# Side-chain swaps in a nanobody against a single-stranded DNA-binding protein

The nanobody covers a patch of β-strands and neighbouring loops on a single-stranded DNA-binding protein from Micrococcales, where aromatic and aliphatic side chains lie among charged ones. All structures and effects on binding here come from computation, with nothing measured at the bench.

Target: MTNGVTITVVGWAATDPREVVGEGVPFTSFRVASTPRRYDARAGAWQDGRTEWFTVKAFRDTAVNVAGSVRKGDPVVVHGRLRTEEWDTESGPRTGLVVDAGAVGHDLSRGTAVFTRRTHATAEAPADTGAVTS

Starting nanobody: EVQLQASGGGLVQAGGSLRLSCAASGSISSGRAWAWYRQSPGKERELVAKSDGEYTSYADSVKGRFTISNDAAKNTVDLQMNSLKPEDTAVYYCNAYVDTYSEDGIDIGEVWGQGTQVTVSS

Predicted complex (target, then binder):
């Protein structure tokens, strides 16, 4: 537990988060892309570096809040534990990066957001669901 | 490919205890989330317990009697069942969310184990 990599990724959501369904532990996932800018002294200009792709996973309340808040295209900041995965496919070996997120937020350097405090649901707490048909 | 196998069931007298274990057959565990379900004859499958190691929740009918635990090193999830009652008689199933791998990358899949029978006699 003391070993491992903690990472903060600044980028944008490349997919909508997976809908949270069922009775099990809530979970969601979505893809994040990050393209750093680098100064190129030879060109005398800032240029895009290599885009890195991450699969971001979240569980419990974080999953519910992310699934209800983040949409494809949103600028995000993700903080969590990084894992590198390797697997074989018919096209050859693949690698991928996974962030097991402890925190996910909108990147407010890119816009504004409205924060709504999430409370634990109770039988007495009304959901404001007048528009929901099921 | 990950498969789950629940074990530890059997016949026990009311008031007794059993410990169920759910082992994953693969080396990969996104084992961040696990659950135990049960199904009695003629009834729908119901959630008994769920956990991600930090968050744990139980069905009201088993609170105080059942305890879910997980061991990431062994890649197992256990369900300790105490003070068993005849109404706990059911087939118990474990379930987990695991990484899935394809040409399209990494995603999450839900995997179910084969069940283990628990029978509580009065």

Residues are numbered sequentially along each chain, not by an antibody scheme. Each variant is made from, and compared with, the best design so far, called the template.

## E103D

Q: What happens when binder E103, in CDR3, is shortened to aspartate?

A: E103D is predicted to impair binding. The glutamate hydrogen-bonds to target T89 and S91 and to the backbone of E90 and S91, while its own backbone bonds to target R94. The variant cannot be placed reliably, perhaps because aspartate reaches this loop less well.

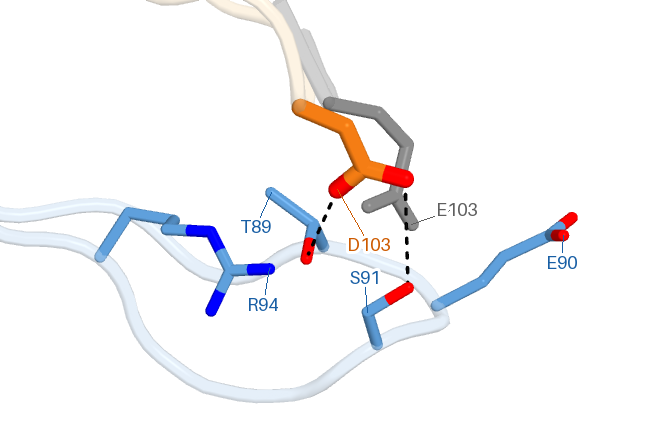
E103D, with the old side chain in gray, the new one in orange, and target T89, E90, S91 and R94 in blue. The close-ups each come from a single predicted structure, whose polar contacts are dashed; the discussion ignores those that don't recur across predictions.

## E54D

Q: How does the same shortening fare at binder E54, in CDR2?

A: E54D is predicted to be harmless, and the template stays. Glutamate forms a salt bridge with target R60, whereas aspartate makes no lasting contact, suggesting that this bridge contributes little.

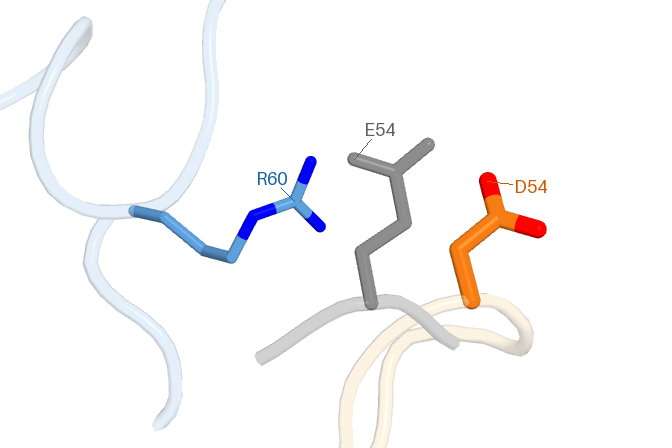
E54D beside target R60.

## Y97M

Q: What if methionine replaces binder Y97, in CDR3?

A: Y97M leaves predicted binding about the same and is not kept. Either side chain rests against target F27, so the ring seems dispensable. Elsewhere, binder D107 gains a hydrogen bond to target S29 and binder I108 settles against target R18, without net benefit.

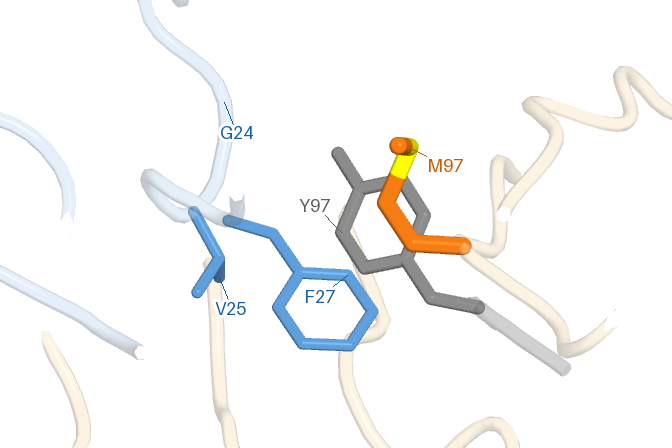
Y97M with target G24, V25 and F27.

## D52K

Q: What does reversing the charge of binder D52, in CDR2, do?

A: D52K is expected to hurt. Aspartate forms a salt bridge with target R60, and with lysine no dependable binding arrangement emerges. Repulsion between the two positive side chains is a likely cause.

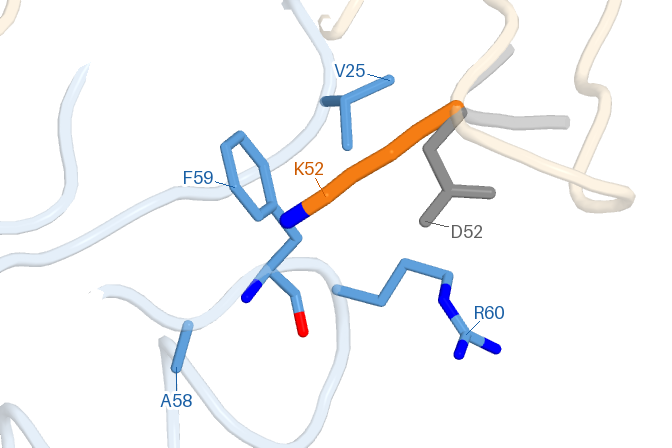
D52K laid onto the template's pose, near target V25, A58, F59 and R60.

## Y101W

Q: How does a larger ring fare at binder Y101, in CDR3?

A: With Y101W, the modelled interface deteriorates. Tyrosine lies against target E85 and W87 and hydrogen-bonds to E85. Tryptophan is bulkier and lacks the hydroxyl, either of which might explain why the variant's placement becomes uncertain.

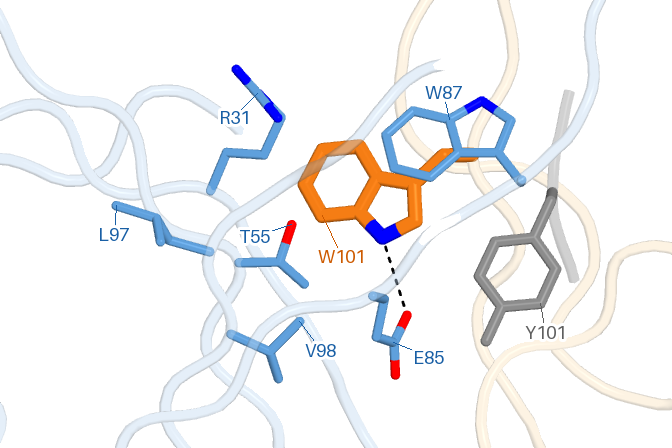
Y101W among target residues including E85, W87 and V98.

## K50Q

Q: What follows when binder K50, in CDR2, becomes glutamine?

A: K50Q is predicted to be harmful. Lysine runs along target G24 and V25 and hydrogen-bonds to the backbone of E23 and G24. The variant has no clear docking position, possibly because a shorter, neutral side chain holds those carbonyls less well.

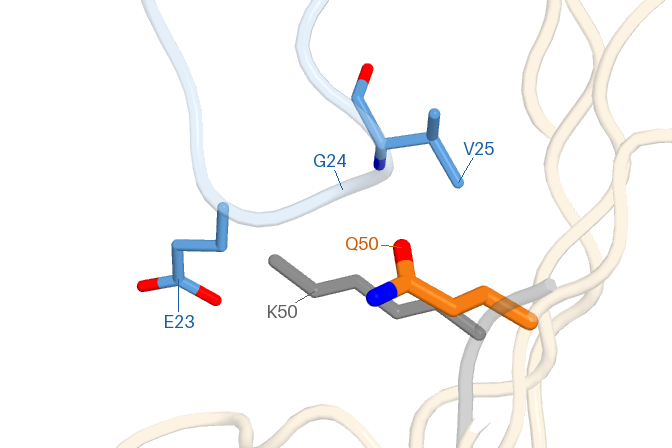
K50Q next to target E23, G24 and V25.

## G53E

Q: What if binder G53, in CDR2, gains an acidic side chain?

A: G53E is expected to help, and this variant becomes the template. Neither residue touches the target steadily. Elsewhere, binder S30 gains a hydrogen bond to target D100, and binder Y97 now leans on target V25 and bonds to its backbone. The benefit may be indirect, through a shift in how the loops sit.

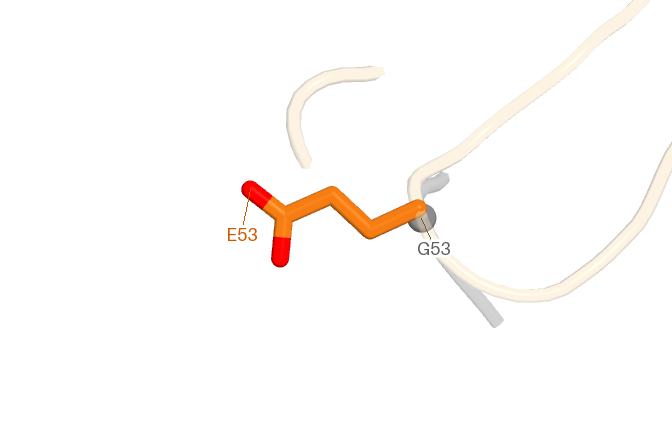
G53E, with no target residue close enough to draw.

## S29F

Q: What comes of putting phenylalanine at binder S29, in CDR1?

A: S29F is predicted to impair binding severely. Serine only grazes target F59. Although two aromatic rings could pair in principle, the variant yields no trustworthy complex, suggesting there is too little room here.

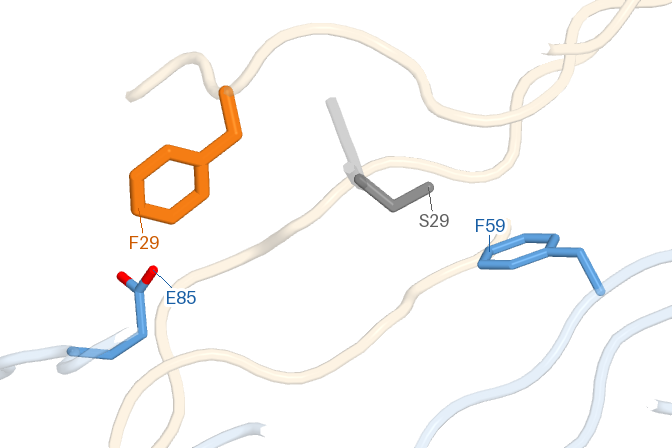
Binder S29F laid onto the template's pose, with target F59 and E85.

## I108L

Q: How does leucine compare with binder I108, in CDR3?

A: The modelled interface deteriorates sharply with I108L. Isoleucine nestles against target F27, S29 and K57, and its backbone hydrogen-bonds to target R18. Leucine is the same size yet leaves the nanobody's position in doubt, so the fit probably depends on where the side chain branches.

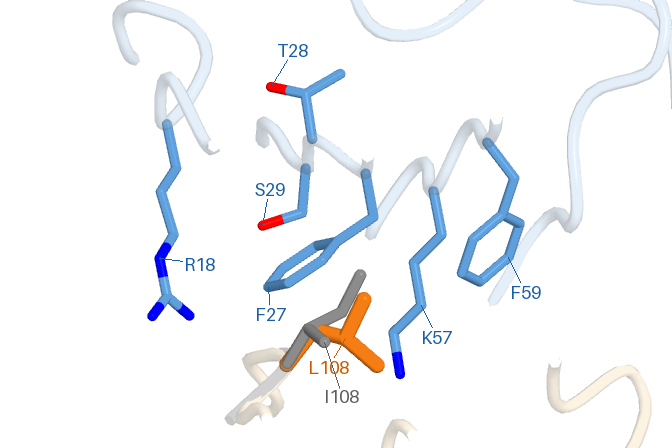
I108L among target R18, F27, S29, K57 and F59.

## E54D with G53E

Q: What does shortening binder E54 do now that its neighbour is glutamate?

A: E54D is again predicted to be neutral and is not adopted. In this template E54 already lacks a stable target contact, and aspartate merely brushes target R60. Binder Y97 picks up a contact with target F59, to no evident effect.

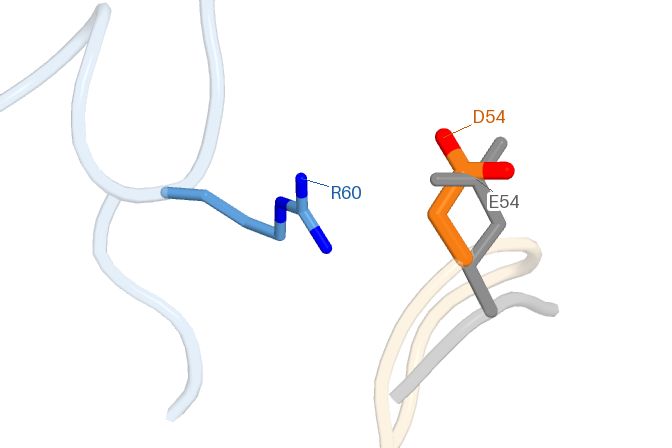
E54D and target R60.

## R32N

Q: What if binder R32, in CDR1, becomes asparagine?

A: R32N is predicted to improve binding and joins G53E in the template. The arginine's original salt bridge with target D100 is already absent, and asparagine has no steady partner either. Binder Y97 gains contact with target F59, but it also does so with the neutral E54D swap, so the contacts leave the gain unexplained.

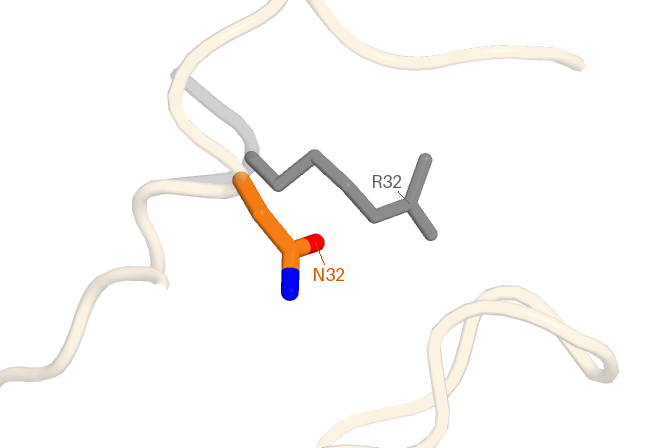
R32N, with no target residue near enough to show.

## E103D with G53E and R32N

Q: How does aspartate at binder position 103 fare in this template?

A: E103D is once more expected to hurt. Aspartate keeps the contacts with the side chains of target T89 and S91 but loses the hydrogen bonds to the backbone of E90 and S91. This supports the idea that glutamate's extra carbon lets it engage the loop fully.

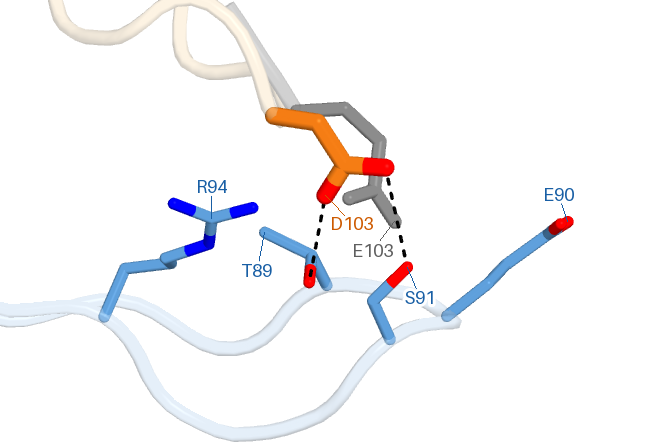
E103D with target T89, E90, S91 and R94.

## D99N

Q: What happens when binder D99, in CDR3, is made neutral?

A: D99N is predicted to be harmful. Aspartate forms salt bridges with target K57 and R83, though it sits near the like-charged target E85. Asparagine hydrogen-bonds to K57 and E85 instead. Binder D52 also stops resting on target R60, and binder Y97 loses its hold on target V25. The salt bridges apparently outweigh the repulsion.

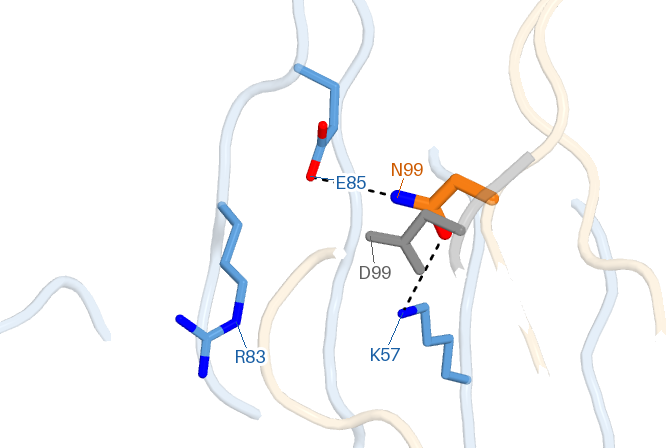
D99N among target K57, R83 and E85.

## A33L

Q: What does enlarging binder A33, in CDR1, to leucine do?

A: A33L is expected to hurt badly. Alanine's methyl group sits against target V25, and with leucine no convincing complex forms. The space probably fits only a small side chain, however hydrophobic its surroundings.

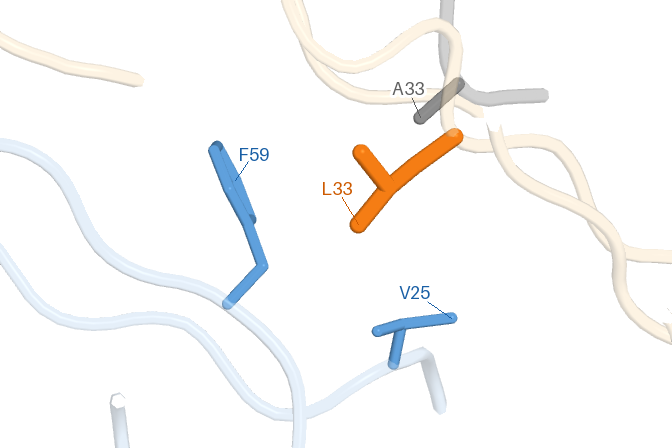
A33L beside target V25 and F59.

## Y97V

Q: What if valine replaces binder Y97?

A: The modelled interface improves with Y97V, and the swap is kept. Tyrosine touches target V25, F27 and F59 and hydrogen-bonds to the V25 backbone, while valine retains only F27 and F59. As with methionine, the ring seems unnecessary. A compact, branched side chain may fit the two phenylalanines better, though the contacts alone do not show why.

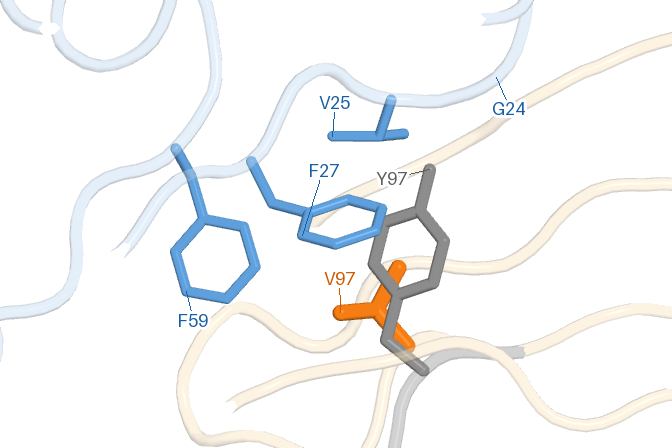
Y97V with target G24, V25, F27 and F59.

## G53E, R32N and Y97V together

The best design carries these three swaps and is predicted to bind far better than the starting nanobody, with a confidently modelled interface.

Final nanobody: EVQLQASGGGLVQAGGSLRLSCAASGSISSGNAWAWYRQSPGKERELVAKSDEEYTSYADSVKGRFTISNDAAKNTVDLQMNSLKPEDTAVYYCNAVVDTYSEDGIDIGEVWGQGTQVTVSS

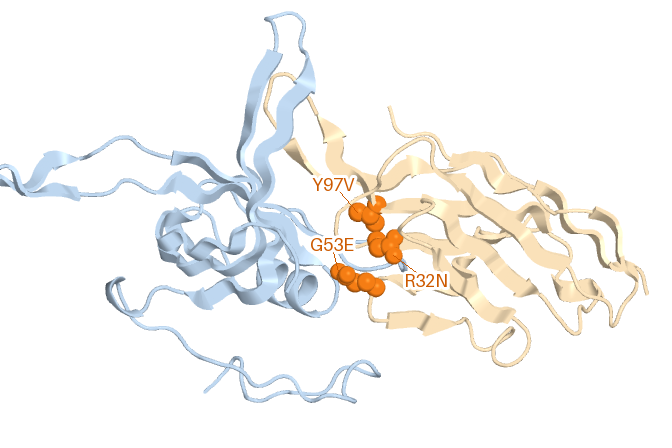
The final complex, with the target in pale blue, the binder in pale orange, and the side chains from R32N, G53E and Y97V as orange spheres.

## What this target wants from a binder

The predictions favor closely fitted hydrophobic side chains over target V25, F27 and F59: a small alanine at binder position 33, a compact valine at 97 and isoleucine at 108. Tyrosine is preferred over tryptophan at binder position 101, against target E85 and W87.

Around these, they favor charged groups of suitable sign and reach. Binder D52 pairs with target R60, binder D99 with target K57 and R83, binder K50 with the backbone of target E23 and G24, and binder E103 with the target's T89–S91 loop. Away from direct contact, they prefer E53 and N32 in the binder and accept either acid at 54.

Above all, they advise against adding bulk at binder positions 29 and 33 or moving the branch at 108. Shortening binder E103, reversing the charge of D52, and neutralizing K50 or D99 are also expected to weaken binding.